The starting design is a 73-residue helical minibinder that lays its first, third and fourth helices against a largely helical patch of a bacterial phytanoyl-CoA dioxygenase.

Target sequence: MQTITASVPSQESAENAILTSAQQHAFAQDGFLILENFISDDICDLLIKRAQMLIDQFEPDAVKTIFSAKDQRHAKNQYFLESGDKIHFFFEEGAIDMHGQLIKEKSLSINKIGHALHDVDPVFNCFSRMHKIASLVRDAGVSHPLLLQSMYICKQPYIGGEVTCHQDSTYIFVKDQPVLGLWFALEDATLENGCLWAIPGGHHGGLKSRSIRDVNDKVSTTVFDNTPWPLEKMVPLEVPRGSVILLHGLSPHMSKENISSKSRHAYTLHVISGQHEYAKDNWLQRSRDFPLKGFV

Starting binder sequence: MKRIEDIDPKKLTPEEKLDILEKVLFNPDYPKENDLTKEEYLREARFAFMILEDGDISKEEKKELYKKFKEAA

In silico complex, binder last:
């Protein structure tokens, strides 16, 4: 399938439309939206190969950082805090022994690459700024979009760690217009290899907590609502490769451990509105010399 | 020498489009081999992405490109 060949050409104004009114309503109702066949197999293969090239060039002895989704410790590490304008590599917890040495091949040890692929790597820069992605973001309601962060997530076979239930706005808060997440399936995402799970309508429940960074780079959590997540309401978001999942910034979502023999590669992009106040105590802050950029 | 991004894509043959895709997107050494700055490479990569999504290249031709890329490992 090629989206170009399957689509009926439309008038210039309608040619830019990606979402129907029904889809916009569904996103508002559920807090997430699945679009299948959004990117081609060619693009998925290109991005997977590009990530492999970046991993091949990475020297693991220079970095021994573990990002544990189960502990929500991502913001406590200086290596993580410095990644907002760089390409950093994070290992799966199960790929590292107690001495910080890899016990698996490097290519099977990386949990994720982040958090500025979209600005630092030319290939991911071009992908993240494809016109159809810009149109999708506009149709999802983001005015004056700025590309905030990106992650390439490997979800490695057998050891791909759980990402516990969270809201993106906890970490990247924007007043009055929550961040928009785009999650691109580069491989089929299934129950077996750790697909996403989300709570339909869960974004209506408000923000439960904030993770903030103070002037001394200490990260703390402020809890507004300590009620448990209603995990029984979670639905699995199984999607074929080439799908994109839109995630409202208040949408509670998670993924389970990948204990299967198949990876679940995904690329994520977080977009904010440049017309709304980006919280000064969010972990990710860009310098004047490297400001956030939009789709141009 | 003419920049790739300045070429009218309608004037390229399918063979020329495949060559551009292979060298620009599937050769990790391309920017170094051509003394491209990051910004220069970004422009060429954007052009190559347009070819990848909007070109007249058949699915079979794209499969051959990816096969070559895997073999170059």
């Amino acid at each position: 399938m090629q989206t170009i060949t399957a689509s009926v050409p439309s008038q210039e104004s309608a040619e830019n439309a990606i979402l129907t009114s029904a889809q916009q309503h569904a996103f508002a109702q559920d807090g997430f939206l699945i679009l299948e066949n959004f990117i081609s197999d060619d693009i998925c293969d290109l991005l997977i190969k590009r990530a492999q090239m970046l991993i091949d060039q990475f020297e693991p002895d220079a970095v021994k950082t573990i990002f544990s989704a189960k502990d929500q410790r991502h913001a406590k590490n200086q290596y993580f805090l410095e990644s907002g304008d760089k390409i950093h590599f994070f290992f799966e917890e199960g790929a590292i022994d107690m001495h910080g040495q890899l016990i698996k091949e490097k290519s099977l040890s990386i949990n994720k690459i982040g958090h500025a692929l979209h600005d630092v790597d030319p290939v991911f820069n071009c992908f993240s700024r494809m016109h159809k992605i810009a149109s999708l973001v506009r149709d999802a309601g983001v005015s004056h979009p700025l590309l905030l962060q990106s992650m390439y997530i490997c979800k490695q076979p057998y050891i791909g760690g759980e990402v516990t239930c969270h809201q993106d706005s906890t970490y990247i808060f924007v007043k009055d217009q929550p961040v928009l997440g785009l999650w691109f399936a580069l491989e089929d995402a299934t129950l077996e290899n750790g697909c996403l799970w989300a709570i339909p309508g869960g974004h209506h429940g408000g923000l439960k907590s904030r993770s903030i960074r103070d002037v001394n780079d200490k990260v703390s959590t402020t809890v507004f609502d300590n009620t448990p997540w209603p995990l029984e309401k979670m639905v699995p978001l199984e999607v074929p490769r080439g799908s994109v999942i839109l995630l409202h910034g208040l949408s509670p979502h998670m993924s389970k451990e990948n204990i299967s023999s198949k990876s679940r590669h995904a690329y994520t992009l977080h977009v904010i509105s440049g017309q709304h106040e980006y919280a000064k105590d969010n972990w990710l802050q860009r310098s004047r010399d490297f400001p956030l950029k939009g789709f141009v | 020498m003419k920049r790739i991004e300045d070429i009218d894509p309608k004037k390229l043959t399918p063979e020329e489009k495949l060559d551009i895709l292979e060298k620009v997107l599937f050769n990790p050494d391309y920017p170094k081999e051509n003394d491209l700055t990051k910004e220069e490479y970004l422009r060429e990569a954007r052009f190559a992405f347009m070819i990848l999504e909007d070109g007249d290249i058949s699915k079979e031709e794209k499969k051959e490109l990816y096969k070559k890329f895997k073999e170059a490992a």

All structures and effects described here are computed predictions, assessed at the interface rather than measured.

The binder's Phe49 sits among the target's Ile43, Leu46, Val123, Cys126 and Phe127. Helix 1 also meets target Leu46, while helix 4 runs along the target's charged Asp42, Asp45 and Lys49. Every change is made in the binder.

The first candidate combines L25A in helix 1 with K62R in helix 4. Leu25 touches target Leu46, and Lys62 forms a salt bridge with target Asp42. The pair ranks lower than the start and cannot be placed reliably. Arginine keeps the charge, so alanine's smaller surface may be responsible.

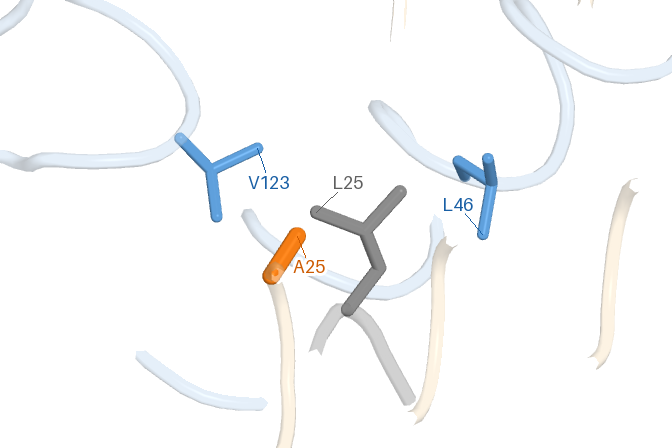
L25A is shown near Leu46 and Val123, with the old side chain gray, the new one orange and target residues blue. Here and below, any dashes link polar atoms that lie close in one sampled model; the discussion ignores those that don't recur across predictions.

F49V and E53R alter helix 3, where Phe49 occupies the hydrophobic patch and Glu53 lies against target Ile43 and Met130. This candidate comes out far behind in the prediction, with no dependable placement. Valine may be too short to replace the ring, though arginine could contribute.

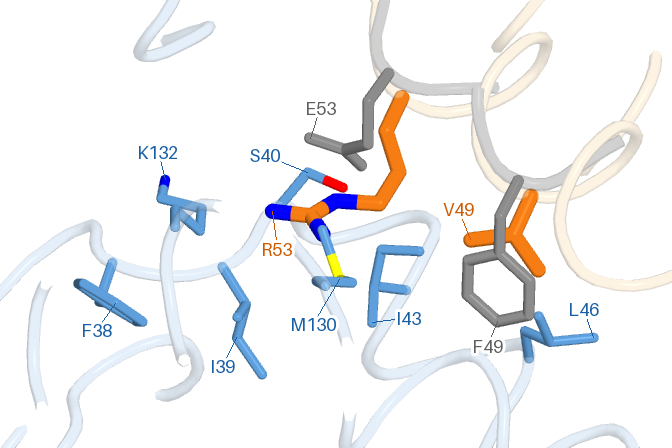
F49V and E53R are overlaid on the earlier pose, near target Ile43, Leu46 and Met130.

R46A and E53D shorten two helix 3 side chains: Arg46, which touches target Cys126, and Glu53, beside target Ile43 and Met130. Together they are expected to hurt greatly. The binding geometry is uncertain, but both may withdraw contact from the patch's rim.

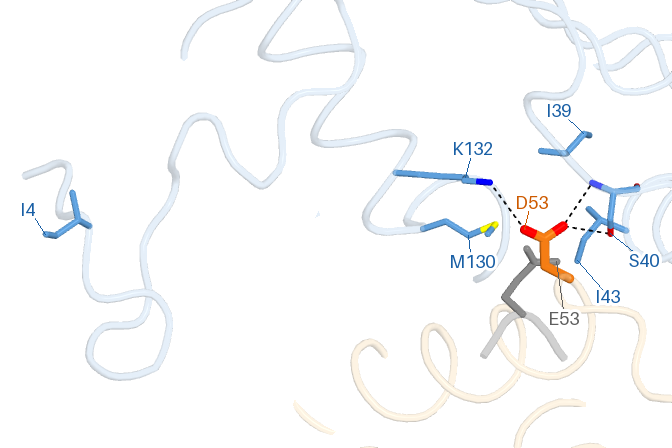
E53D is shown near target Ile43, Met130 and Lys132.

L25V alone changes the residue against target Leu46. It underperforms in silico. No reliable arrangement emerges, although the result, like that with alanine, suggests that position 25 needs a longer reach.

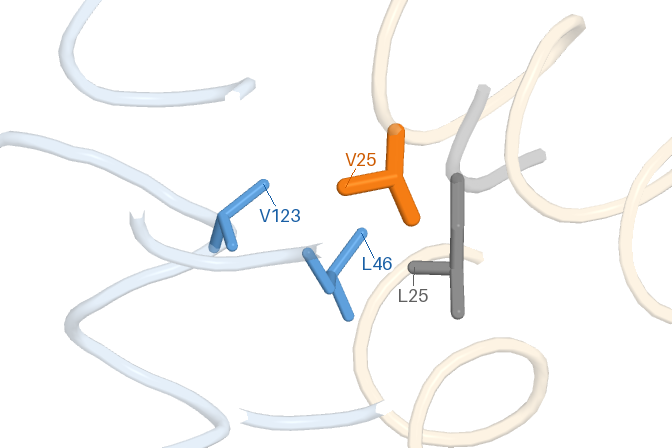
L25V is shown with target Leu46 and Val123.

F49I and Y66K replace the ring in the hydrophobic patch and a helix 4 ring touching target Asp42 and Asp45. The candidate ranks lower. Its contacts are unresolved, and losing either broad aromatic surface could account for the drop.

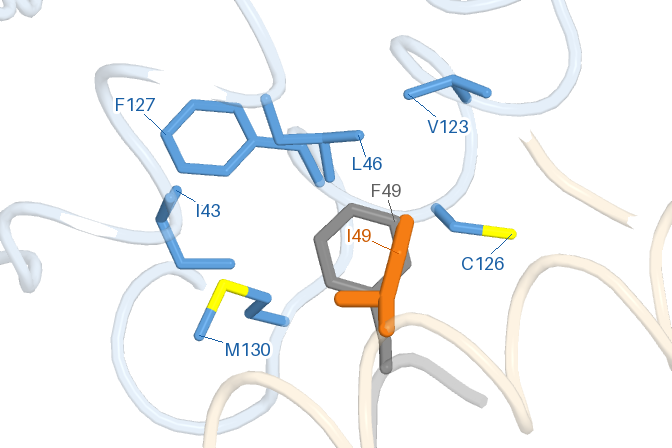
F49I is shown among target Ile43, Leu46, Cys126 and Phe127.

E53K reverses the charge beside target Ile43 and Met130. It ranks about level with the start, which remains the best design so far. Lys53 only grazes those residues, while binder Leu52 gains contact with target Leu46. A negative charge here appears dispensable.

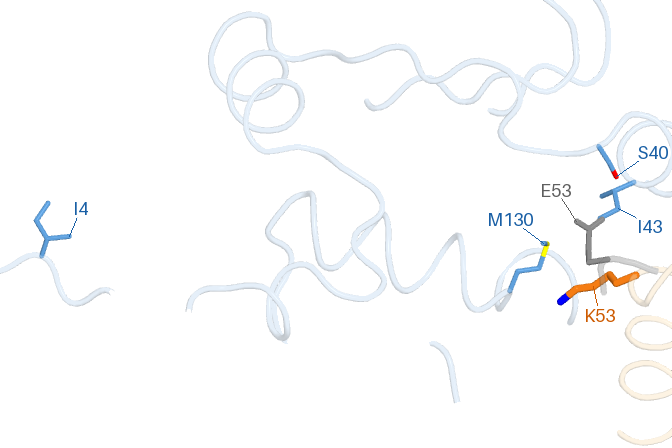
E53K is shown near target Ile43 and Met130.

K59M and K62I replace two helix 4 lysines. Lys59 has no persistent target contact, whereas Lys62 pairs with target Asp42. The combination falls far behind in the prediction and lacks a trustworthy placement. Isoleucine cannot form the salt bridge, a plausible cause.

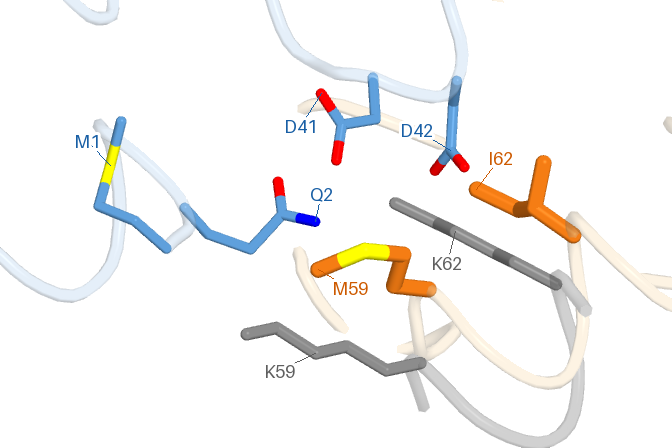
K59M and K62I are overlaid on the earlier pose, near target Asp41 and Asp42.

L52F changes a helix 3 leucine that rests against target Asp42 and Ile43. It ranks far higher and becomes the best design so far. Phe52 keeps both contacts and adds target Leu46, probably extending the hydrophobic cover begun by binder Phe49. Elsewhere, the binder's Tyr41 and Leu25 backbone gain hydrogen bonds to target Arg50, and its Pro28 reaches target Gln57. Binder Glu53 and Tyr66 lose their packing against target Met130 and Asp42, respectively.

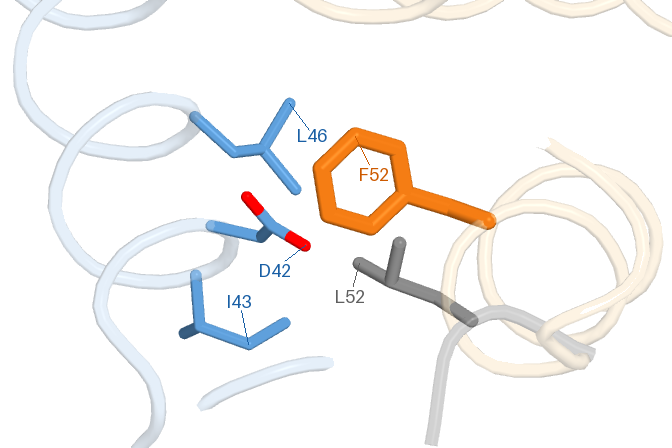
L52F is shown with target Asp42, Ile43 and Leu46.

On that background, V24K changes a helix 1 residue that skims target Arg50, and F52Y adds a hydroxyl to the ring against target Asp42, Ile43 and Leu46. The pair underperforms severely in silico, leaving its position uncertain. Burying the hydroxyl may be costly, as may placing lysine near arginine.

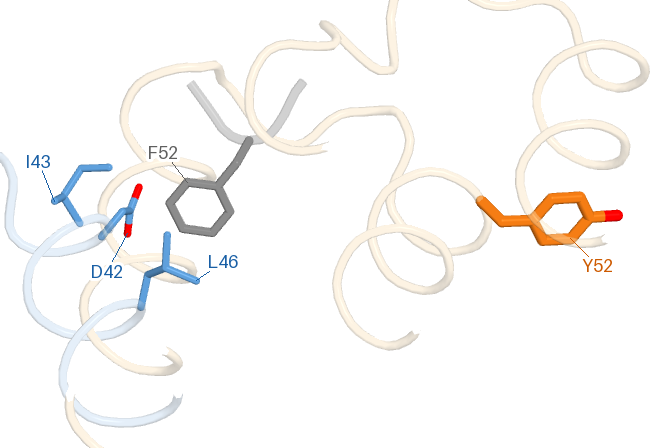
F52Y is overlaid on the earlier pose, beside target Asp42, Ile43 and Leu46.

F52M exchanges the same ring for a flexible chain and is expected to hurt substantially. Met52 retains only target Leu46, and the binder loses contacts from Pro28, Tyr41 and Ala45 to target Gln57, Arg50 and Pro122, respectively. Since leucine also trails phenylalanine, ring shape seems to matter beyond hydrophobicity.

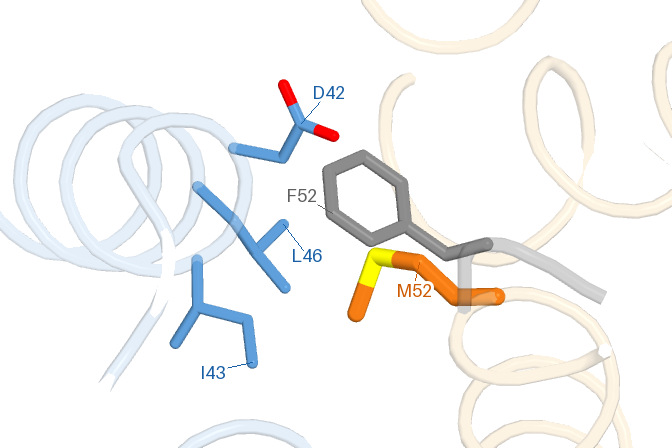
F52M is shown with target Asp42, Ile43 and Leu46.

E53M and K62H replace a glutamate now only brushing target Ile43 and Met130, and the lysine paired with target Asp42. This candidate ranks far lower. Met53 engages both hydrophobic neighbors and helix 1 gains contacts, including a salt bridge from Glu22 to target Lys49, but His62 holds no lasting contact. Binder Phe49 loses target Ile43, and hydrogen bonds to target Arg50 and Asp42 disappear. These losses apparently outweigh the gains.

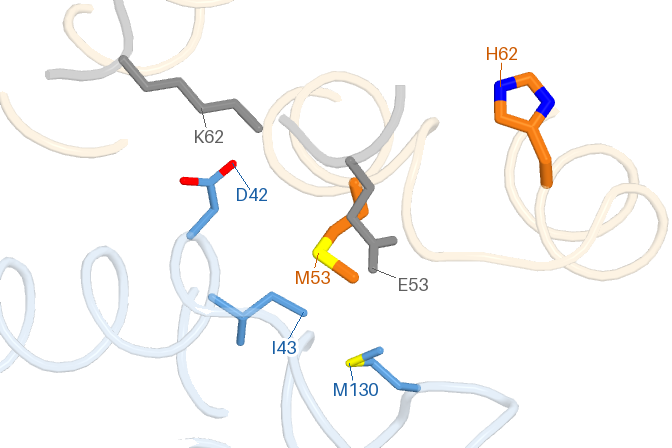
E53M and K62H are shown with target Asp42, Ile43 and Met130.

L18F and F49L come next. Leu18 in helix 1 makes no consistent target contact, while Phe49 now touches target Ile43, Leu46, Cys126, Phe127 and Met130. The prediction puts the pair far behind, without a clear binding arrangement. Leucine probably fills the patch less completely.

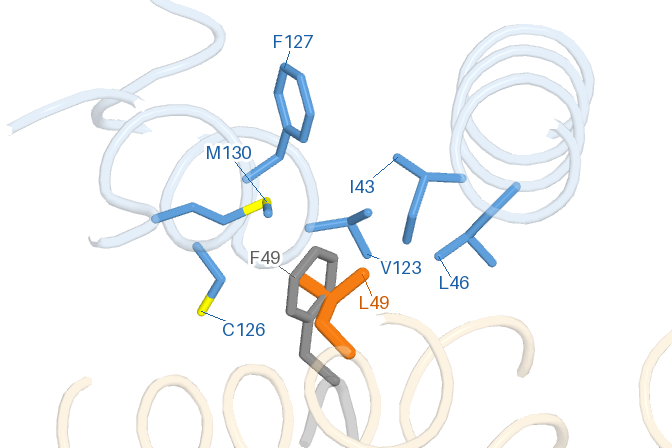
F49L is shown among target Ile43, Leu46, Cys126, Phe127 and Met130.

Another candidate pairs F49L, in that same patch, with K59R, at a lysine lightly touching target Asp42. It too ranks far lower and cannot be positioned with confidence. The shared F49L is the likelier cause, although it is never tested alone.

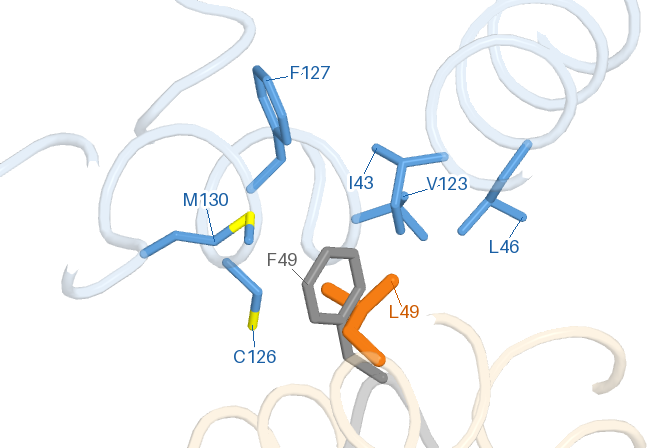
F49L is shown beside target Ile43, Val123 and Phe127.

L42F changes a helix 3 residue touching target Pro122 and Asn125. It comes with Y66M, at a tyrosine that contacts target Asp45 and Lys49 and hydrogen-bonds to the backbone of target Asp42. The pair outperforms the best design so far in silico, and both changes are kept. Phe42 adds the target's Asp119, Val120 and Asp121, whereas Met66 touches only Asp45. Broader coverage of the target loop may more than repay the lost hydrogen bond.

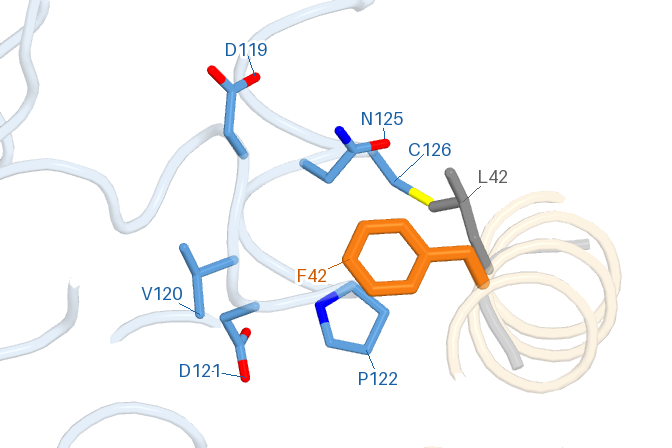
L42F is shown with target Asp119 through Pro122 and Asn125.

L25F and L65F replace two leucines. The Leu25 backbone hydrogen-bonds to target Arg50, and Leu65 in helix 4 has no regular target partner. The candidate comes out ahead in the prediction and is carried forward. Phe25 keeps that bond and lies against target Leu46 and Val123. Binder Glu53 gains contact with target Ile43, while binder Tyr41 loses its bond to Arg50. A larger residue at 25 plausibly fills the patch better, though Phe65, still without steady target contact, could act within the binder.

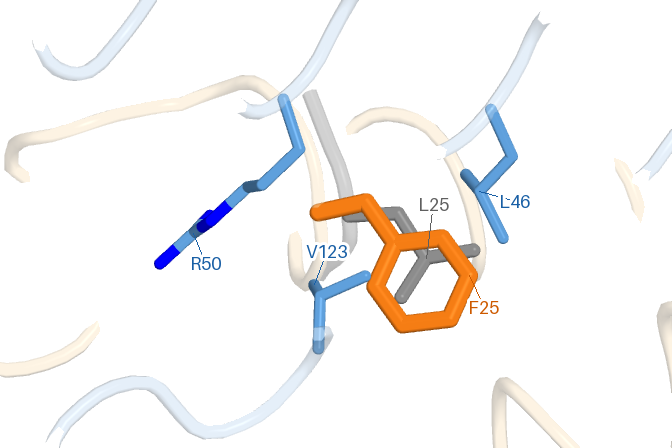
L25F is shown with target Leu46, Arg50 and Val123.

K59S and K70H alter helix 4, where Lys59 grazes target Asp42 and Lys70 leans on target Lys49. The ranking is essentially unchanged, and neither is kept. Ser59 and His70 form hydrogen bonds to those respective partners, perhaps merely replacing bonds to water.

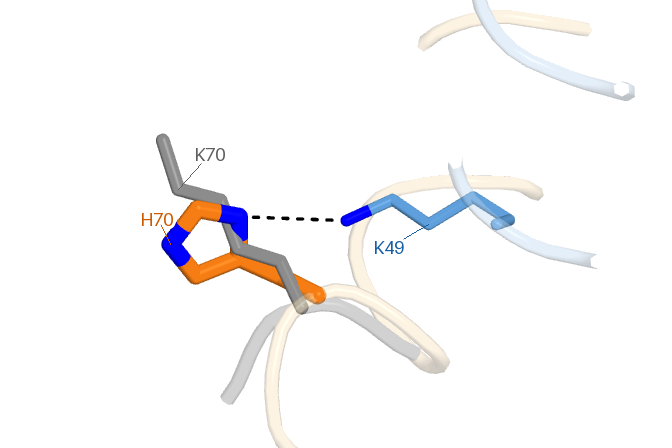
K70H is shown beside target Lys49.

The best design overall carries L25F, L42F, L52F, L65F and Y66M. It ranks far higher than the start, and its interface is predicted with confidence.

Final binder sequence: MKRIEDIDPKKLTPEEKLDILEKVFFNPDYPKENDLTKEEYFREARFAFMIFEDGDISKEEKKEFMKKFKEAA

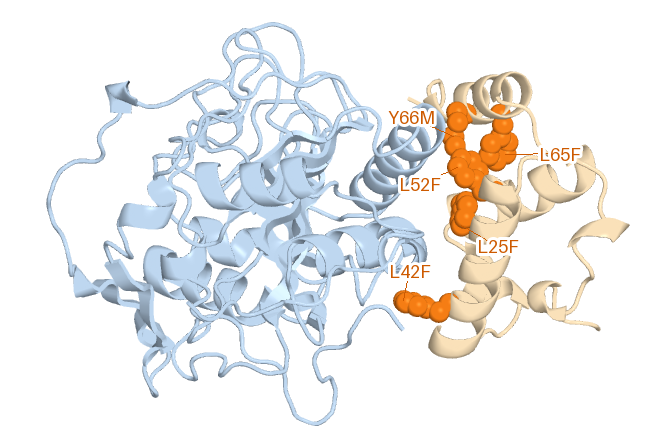
The final complex shows the target in pale blue and the binder in pale orange, with changed side chains as orange spheres.

The predictions favor a binder that covers this target's hydrophobic patch with phenylalanines. Phe52, against target Asp42, Ile43 and Leu46, has the clearest support because single changes isolate it. Phe49 spans target Ile43, Leu46, Cys126, Phe127 and Met130, and every candidate replacing it ranks lower. Phe25 reaches target Leu46 and Val123, and Phe42 covers the target loop leading to Pro122, though each arrives with a second change.

At the polar edge, the predictions favor keeping Lys62 paired with target Asp42, while binder positions 53, 59 and 70 tolerate some polar substitutions. They disfavor smaller side chains at 25 and aliphatic ones at 52 and, on the evidence of paired changes only, aliphatic residues at 49, tyrosine at 52 and replacement of Lys62.